# Side-chain replacements in a minibinder against an Actinomycetota oxidoreductase

The target was an oxidoreductase from Actinomycetota, or possibly one domain of it. Its site was largely helical, with aromatic and small nonpolar side chains among charged residues and a stretch of N-terminal loop. The binder was a 67-residue miniprotein with two helices joined by a loop.

Target sequence: MADEDGVPTLIEWAGGPPAITRLINAFYDRVERDDLLSPFFPGGVSREHREHVSAWWVEVFGGPPDYTERHGGYDAMLAHHRGLAITGEHRLRFATTMSQAADDADLPADPEFRAAIMGYAEWGTRLAVQNSQPGT

Starting binder: MSVEEEFERLKRFAEEFKRDFKELIEELRSYGVPPRYLIKQLRNFYKFMMRGFERLLERLEELIERQ

Backbone model:
């Protein structure tokens, strides 16, 4: 439900943690088939990785703090990107793929919700680029 | 990890918070997120980052207690 200000958290609007699980699985299913992105995940994207990324977005979207409590939090997320050499082309493909995954997962089609999802996707992919460069 | 290294990590966290907060505002605004929802997202992001900060402080306390 909405908190005290009557505005739902993004996680509430999405339909709770199961909706994010659907989104992240749809996202990584597409990543596994994408010739540009799949080399980041030799052998595919593991169930554990999908669970960790789902927990991250659940928490960032206002849900339970499982990523911080169990997976190392913000610091761990940044560290996981070191040395990957993610380019601007990769960033754009990840963001586009997230938009497509939202459709695959039947997330709310409300324009305000989709704007927030895309803003977060652009934000997250920019962080990944910044933290993946040599010397970071 | 030394206590000194952990203090340096805290300083880096402050710079990361500043960067991430500014960029989140920019991205959400550029996609047209209405002000009411933008404020909600910023408040949630602040809480998320403060949990990360508290985790760093807890690590520092543990290191001090072991010395």
């Amino acid at each position: 439900m909405a908190d005290e200000d009557g505005v739902p958290t993004l996680i509430e609007w999405a339909g709770g943690p199961p909706a994010i699980t659907r989104l992240i699985n749809a996202f990584y299913d597409r990543v596994e088939r994408d010739d540009l992105l799949s080399p980041f995940f030799p052998g595919g994207v593991s169930r554990e990785h999908r669970e960790h990324v789902s927990a991250w977005w659940v928490e960032v979207f206002g849900g339970p703090p499982d990523y911080t409590e169990r997976h190392g939090g913000y610091d761990a997320m940044l560290a996981h990107h070191r040395g990957l050499a993610i380019t601007g082309e990769h960033r754009l493909r990840f963001a586009t793929t997230m938009s497509q995954a939202a459709d695959d997962a039947d997330l709310p089609a409300d324009p305000e919700f989709r704007a927030a999802i895309m803003g977060y996707a652009e934000w997250g992919t920019r962080l990944a680029v910044q933290n993946s460069q040599p010397g970071t | 990890m030394s206590v000194e290294e952990e203090f340096e990590r805290l300083k880096r966290f402050a710079e990361e918070f500043k960067r991430d907060f500014k960029e989140l505002i920019e991205e959400l605004r550029s996609y047209g997120v209405p002000p009411r929802y933008l404020i909600k997202q910023l408040r949630n992001f602040y809480k998320f980052m403060m949990r990360g900060f508290e985790r760093l402080l807890e690590r520092l306390e543990e290191l001090i207690e072991r010395q």

All structures were computed, and every effect on binding was judged from those models rather than measured. Each variant was compared with the baseline, the best design up to that point.

## D20→Q

Binder D20, in the first helix, hydrogen-bonded to target Y74 and, through its backbone, to W123, while lying against both rings and L127. Placed in the starting design, D20→Q shifted predicted binding very favorably.

Q20 hydrogen-bonded to target W123 and Q130 and still touched L127, while binder E16 left L78 and took over the bond to Y74. A neutral amide is probably cheaper to bury here than a carboxylate, and it can donate hydrogen bonds as well as accept them. This variant became the baseline.

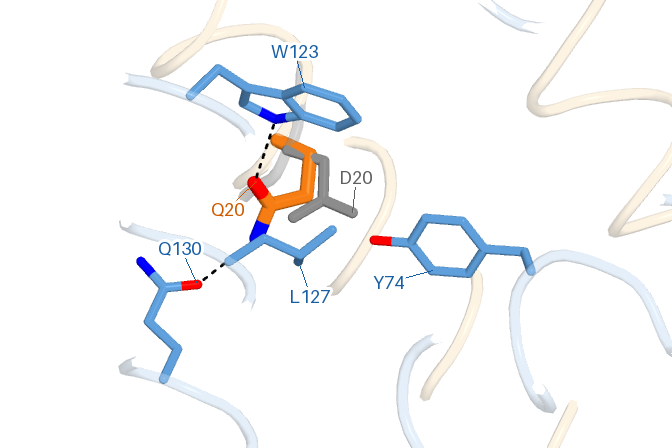
D20→Q beside target Y74, W123, L127 and Q130, with the old side chain gray, the new one orange and target residues blue. The close-ups each come from a single predicted structure, whose polar contacts are dashed; the text follows the consensus of the predictions, so the two can differ.

## E16→L

Binder E16, a turn earlier, now lay against target Y74 and hydrogen-bonded to it. With E16→L, the binder was predicted to grip the target far worse.

L16 touched target L78 instead. That nonpolar contact apparently could not make up for leaving the tyrosine, and the baseline kept E16.

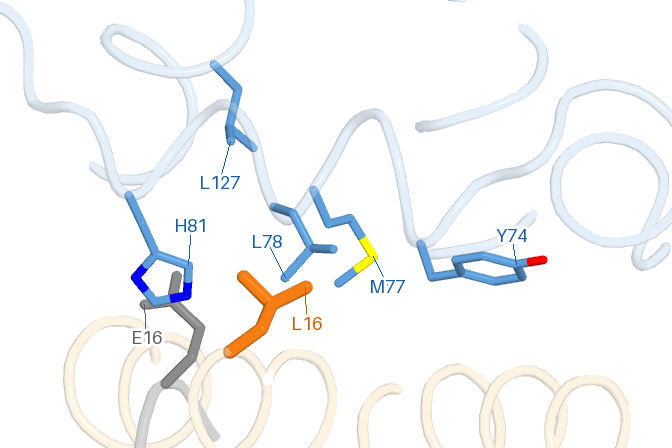
E16→L with target Y74, M77, L78, H81 and L127.

## L24→Q + F48→L

Binder L24, in the first helix, rested on target Y120 and W123. F48, in the second, contacted target W56, E59, V60 and Y74. On this prediction, L24→Q + F48→L would make binding much weaker.

The variant had no reliable docked position and was dropped. A polar amide against aromatic rings and the loss of a broad phenyl surface were both plausible causes, but could not be separated.

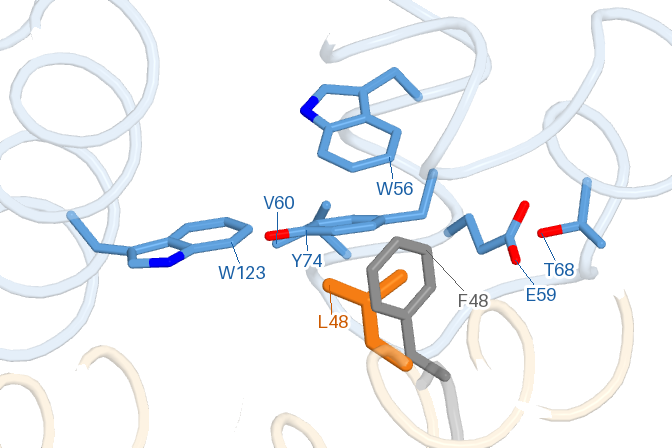
F48→L with target W56, E59, V60, T68, Y74 and W123.

## M49→H

Binder M49, in the second helix, leaned on target Y74. Introduced into the binder, M49→H gave a predicted affinity that was severely compromised.

The model could not place this binder with confidence. A rigid, polar imidazole may have fitted poorly where a flexible, nonpolar chain had been, so M49 stayed.

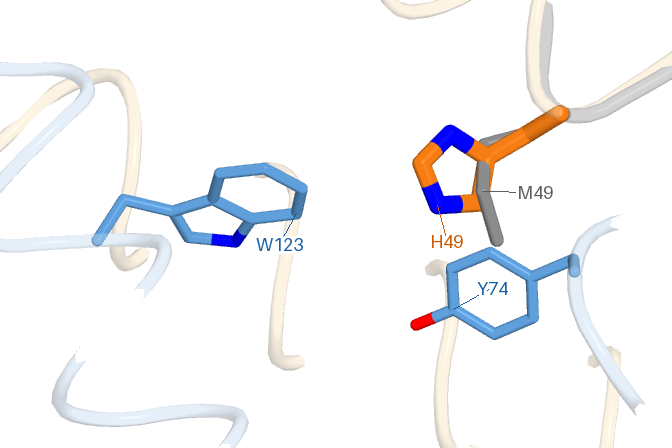
M49→H beside target Y74 and W123.

## Y37→H + M49→L

Binder Y37, early in the second helix, touched target V7, W13 and E112, while M49 met Y74. Placed in the baseline, Y37→H + M49→L shifted predicted binding sharply for the worse.

Again the docking was uncertain, and neither replacement was kept. Histidine offers less ring surface than tyrosine, and leucine branches where methionine does not; either could have mattered.

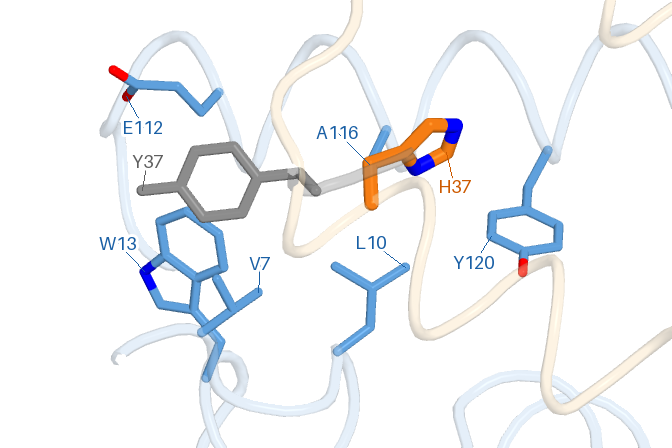
Y37→H laid onto the earlier design's pose, with target V7, L10, W13, E112, A116 and Y120.

## Q41→V

Binder Q41, in the second helix, lay against target L10 and Y120 and hydrogen-bonded to the latter. With Q41→V, the modelled binder held the target far less well.

V41 touched both residues but bonded to Y120 only through its backbone. Binder L28 lost contact with Y120, while N44 gained a bond to the backbone of target F61. Glutamine's reach and polar tip probably suited this spot, and it was retained.

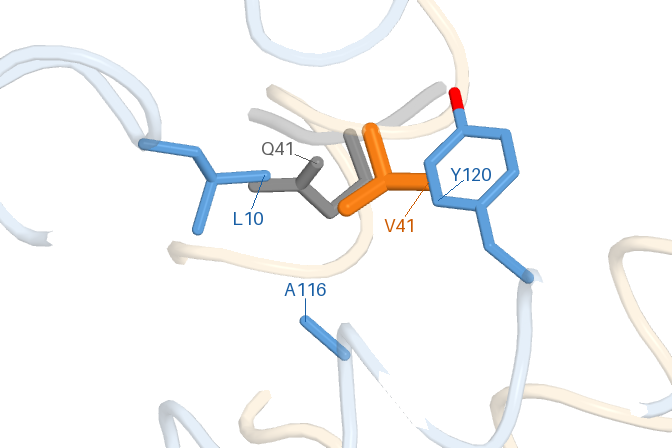
Q41→V with target L10, A116 and Y120.

## R36→K + Y37→D

Binder R36 and Y37 both touched target V7, and Y37 also reached W13 and E112. The prediction was that R36→K + Y37→D would weaken binding greatly.

No dependable complex emerged, and the baseline stood. The aspartate was the likelier culprit, since it removed a ring and put negative charge near target E112, but the lysine was never tested alone.

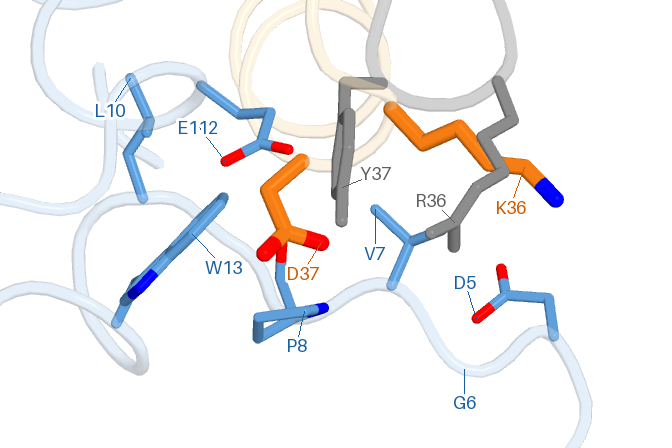
R36→K + Y37→D laid onto the earlier design's pose, with target D5, V7, P8, W13 and E112.

## P34→S

Binder P34, in the connecting loop, rested against target E112. Introducing P34→S gave an improved predicted affinity.

S34 hydrogen-bonded to E112 through both backbone and side chain. Proline has neither a backbone NH nor a hydroxyl to offer a carboxylate, which likely explained the gain. Elsewhere, binder E23 and E26 engaged target R126, Y37 bonded to the backbone of target P8, and R36 left V7. S34 joined Q20 in the baseline.

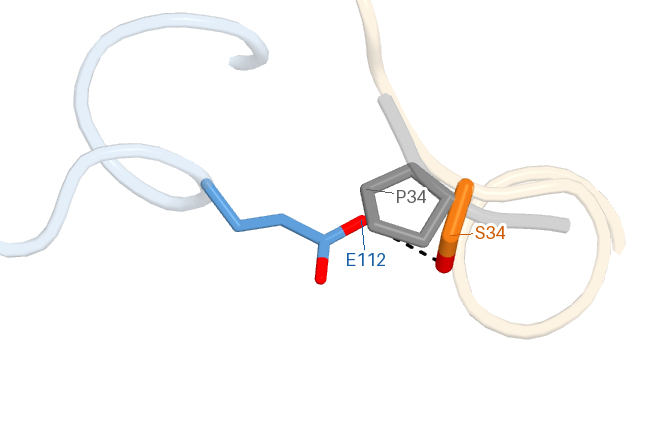
P34→S beside target E112.

## R51→Y

Binder R51, in the second helix, formed a salt bridge with target E59 and lay against P65. In the baseline, R51→Y moved predicted binding in a strongly unfavorable direction.

The variant could not be docked convincingly. Tyrosine cannot supply the positive charge that paired with E59, which was the simplest explanation. R51 remained.

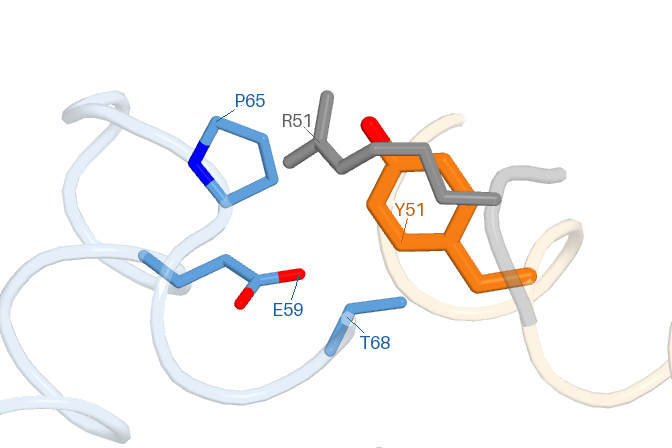
R51→Y with target E59, P65 and T68.

## Y31→W + Q41→Y

Binder Y31, late in the first helix, covered target A115, M118, G119 and E122 and hydrogen-bonded to E122. Q41 touched target L10 and bonded to Y120. With Y31→W + Q41→Y, the binder was expected to grip the target worse.

Both new rings preserved the packing, and Y41 added target A116, but the hydrogen bonds to E122 and Y120 disappeared. So did the E23, E26 and Y37 contacts gained with S34. Extra bulk seemed a poor trade for polar contacts, though the blame could not be divided. The pair was discarded.

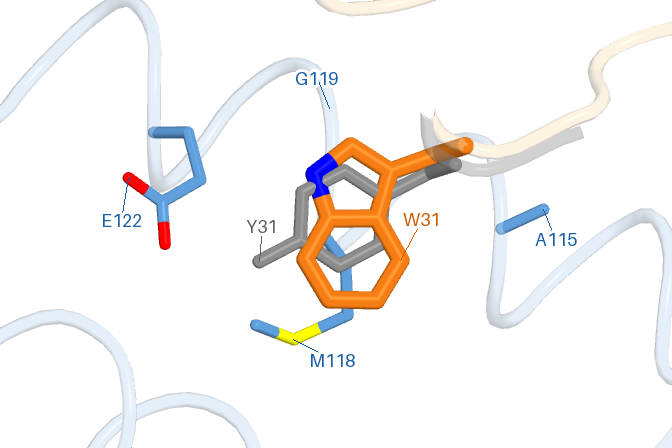
Y31→W with target A115, M118, G119 and E122.

## Y37→V

Binder Y37 now contacted target V7, L10, W13 and E112 and bonded to the backbones of P8 and L10. On this prediction, Y37→V would make binding weaker.

V37 retained only W13 and E112, and binder E26 lost its salt bridge. Tyrosine's length and hydroxyl appeared necessary to reach the target's N-terminal segment, consistent with the earlier pairs containing histidine or aspartate here. Y37 stayed.

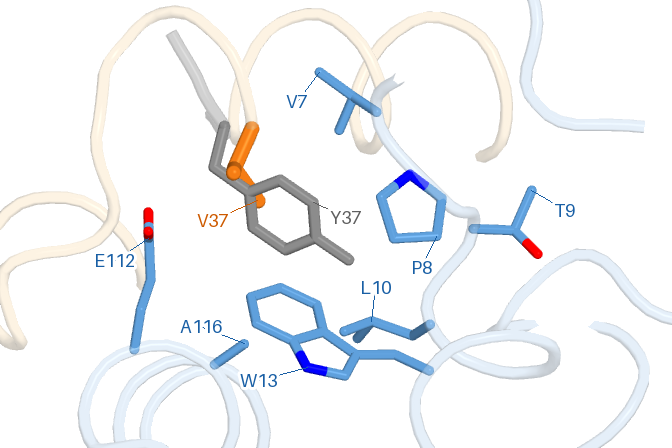
Y37→V with target V7, P8, T9, L10, W13 and E112.

## E26→W + N44→Q

Binder E26, in the first helix, paired with target R126, and N44, in the second, bonded to the backbone of target V60. Introduced together, E26→W + N44→Q left the predicted affinity essentially conserved.

W26 found no consistent partner, Q44 touched target T9, and binder E23 lost contact with R126. Neither original interaction looked essential, although opposing effects could have cancelled. The baseline was unchanged.

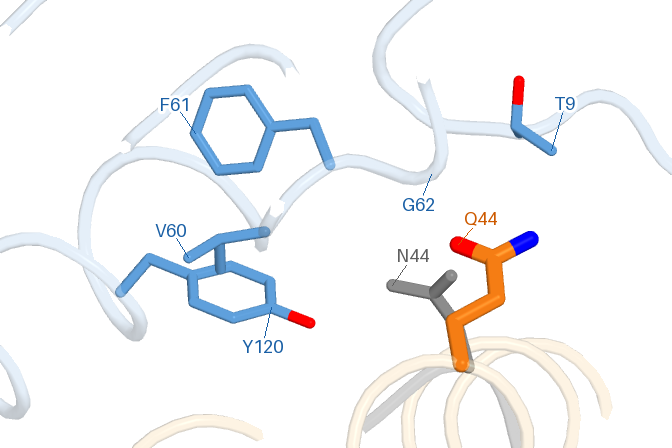
N44→Q with target T9, V60, F61, G62 and Y120.

## L24→V

Binder L24 sat against target Y120 and W123. Placed in the baseline, L24→V left predicted binding about where it was.

V24 kept W123 but not Y120, while binder L28 lost target A116 and E26 lost its salt bridge. The position seemed to tolerate a smaller side chain that was still nonpolar, but with no clear gain, valine was not adopted.

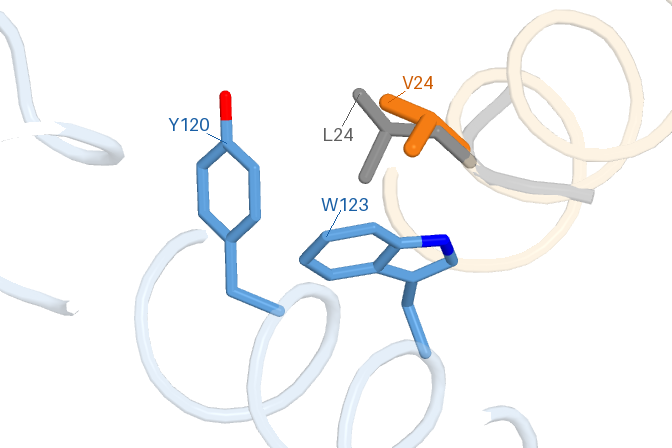
L24→V beside target Y120 and W123.

## V33→R

Binder V33, in the loop, nestled against target A115 and A116. With V33→R, the computed grip on the target was far worse.

R33 touched target E112 without forming a salt bridge and left both alanines. Binder L28 also lost target A116 and Y120. A long, charged chain probably could not sit on this small nonpolar patch, so V33 was kept.

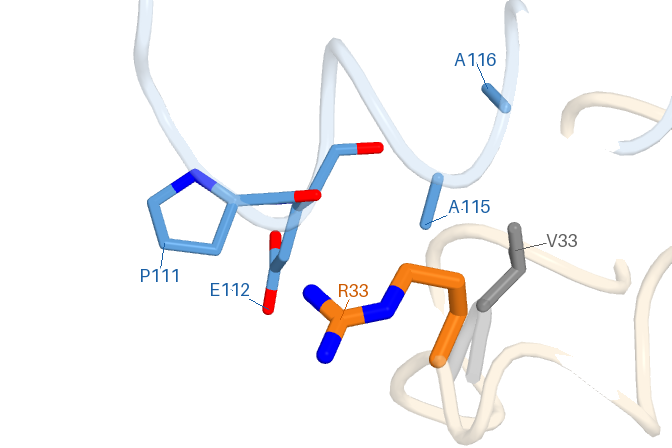
V33→R with target P111, E112, A115 and A116.

## F45→T

Binder F45, in the second helix, lay against target W123. According to the model, F45→T would make binding much weaker.

T45 hydrogen-bonded to target Y120 but no longer touched W123, and binder E16 lost its hold on target Y74. Neither the new bond nor small gains elsewhere appeared to compensate for the missing ring. F45 stayed.

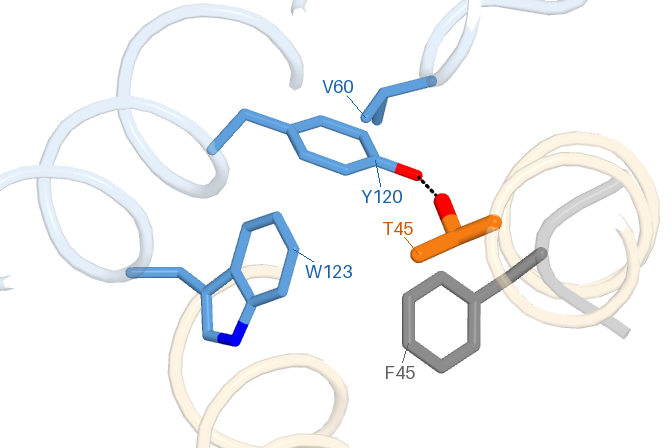
F45→T with target V60, Y120 and W123.

## S34→M + F48→N

Binder S34 hydrogen-bonded to target E112, while F48 spanned target W56, E59, V60 and Y74. Introducing S34→M + F48→N badly compromised the predicted affinity.

The binder had no trustworthy placement, and the pair was rejected. It removed a hydroxyl beside an acid and put a small amide on a largely nonpolar surface. Both variants lacking F48 fared poorly, but each carried another replacement.

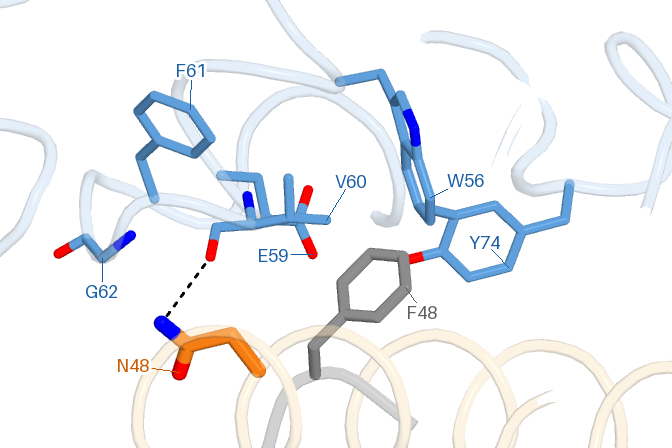
F48→N with target W56, E59, V60, F61, G62 and Y74.

## L24→I + L28→M

Binder L24 touched target Y120 and W123, and L28, a turn later, covered target A116, G119 and Y120. Placed in the baseline, L24→I + L28→M shifted predicted binding favorably.

I24 and M28 kept the same partners. Binder Q20 now packed against target W123 and bonded to Y74 instead of Q130, E16 let go of Y74, and K40 gained target P8. A closer nonpolar fit was plausible, but the contacts did not clearly explain the gain or single out either replacement. Both were carried forward.

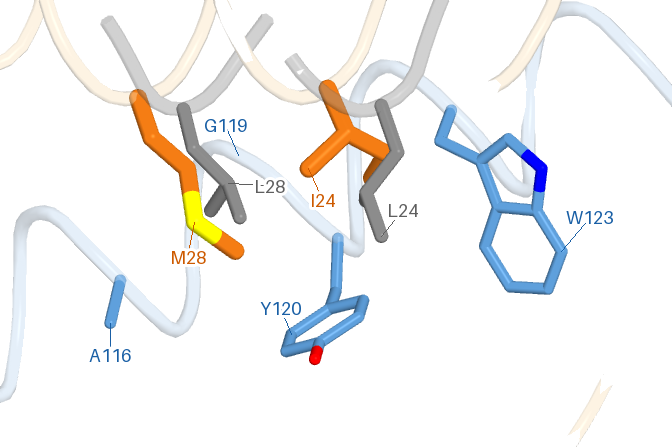
L24→I + L28→M with target A116, G119, Y120 and W123.

## F45→H

In the new baseline, binder F45 still rested on target W123. With F45→H, the binder was predicted to grip the target worse.

H45 maintained that contact and binder F48 gained target Y74, but I24 lost Y120 and Q41 lost its hydrogen bonds to it. The penalty was milder than with threonine, albeit on a different baseline, suggesting that a ring helped and a nonpolar ring helped more. F45 was retained.

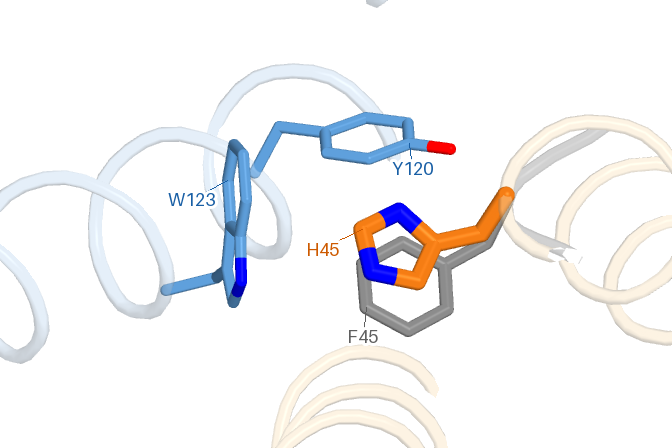
F45→H beside target Y120 and W123.

## The final design

The best design carried D20→Q + L24→I + L28→M + P34→S. Its predicted binding was far better than that of the start, and its interface was modelled with confidence.

Final binder: MSVEEEFERLKRFAEEFKRQFKEIIEEMRSYGVSPRYLIKQLRNFYKFMMRGFERLLERLEELIERQ

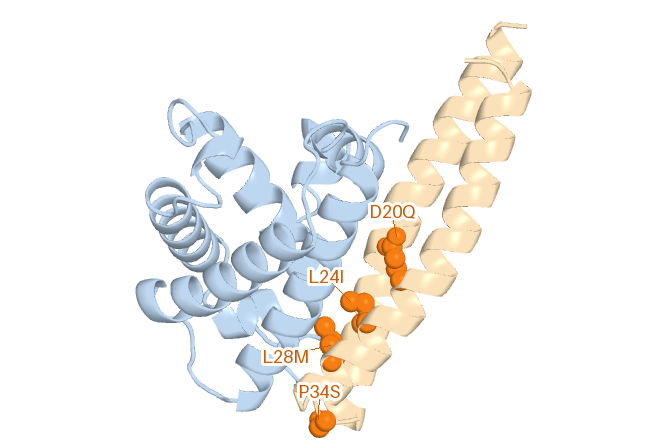
The whole final complex, with the target pale blue, the binder pale orange and the side chains that differ from the start as orange spheres.

## What this target wanted from a binder

The predictions favored nonpolar packing around target Y120, W123 and Y74. That meant an aliphatic residue at binder position 24, best as isoleucine together with M28, plus phenylalanine at 45, methionine at 49 and compact V33 against the target's alanines. Phenylalanine at 48 was also favored, though only paired replacements tested it.

They also favored well-placed polar groups: neutral Q20 near target W123, S34 donating to E112, Y37 reaching the N-terminal segment, Q41 bonding to Y120 and R51 pairing with E59. Binder Y31 was worth keeping on weaker evidence, as was E16, although its bond to Y74 was absent from the final model. Positions 26 and 44 appeared more forgiving.

The models argued against shrinking the interface aromatics, putting polar or charged groups on the nonpolar patches, and exchanging a hydrogen bond or the R51 salt bridge for hydrophobic surface alone.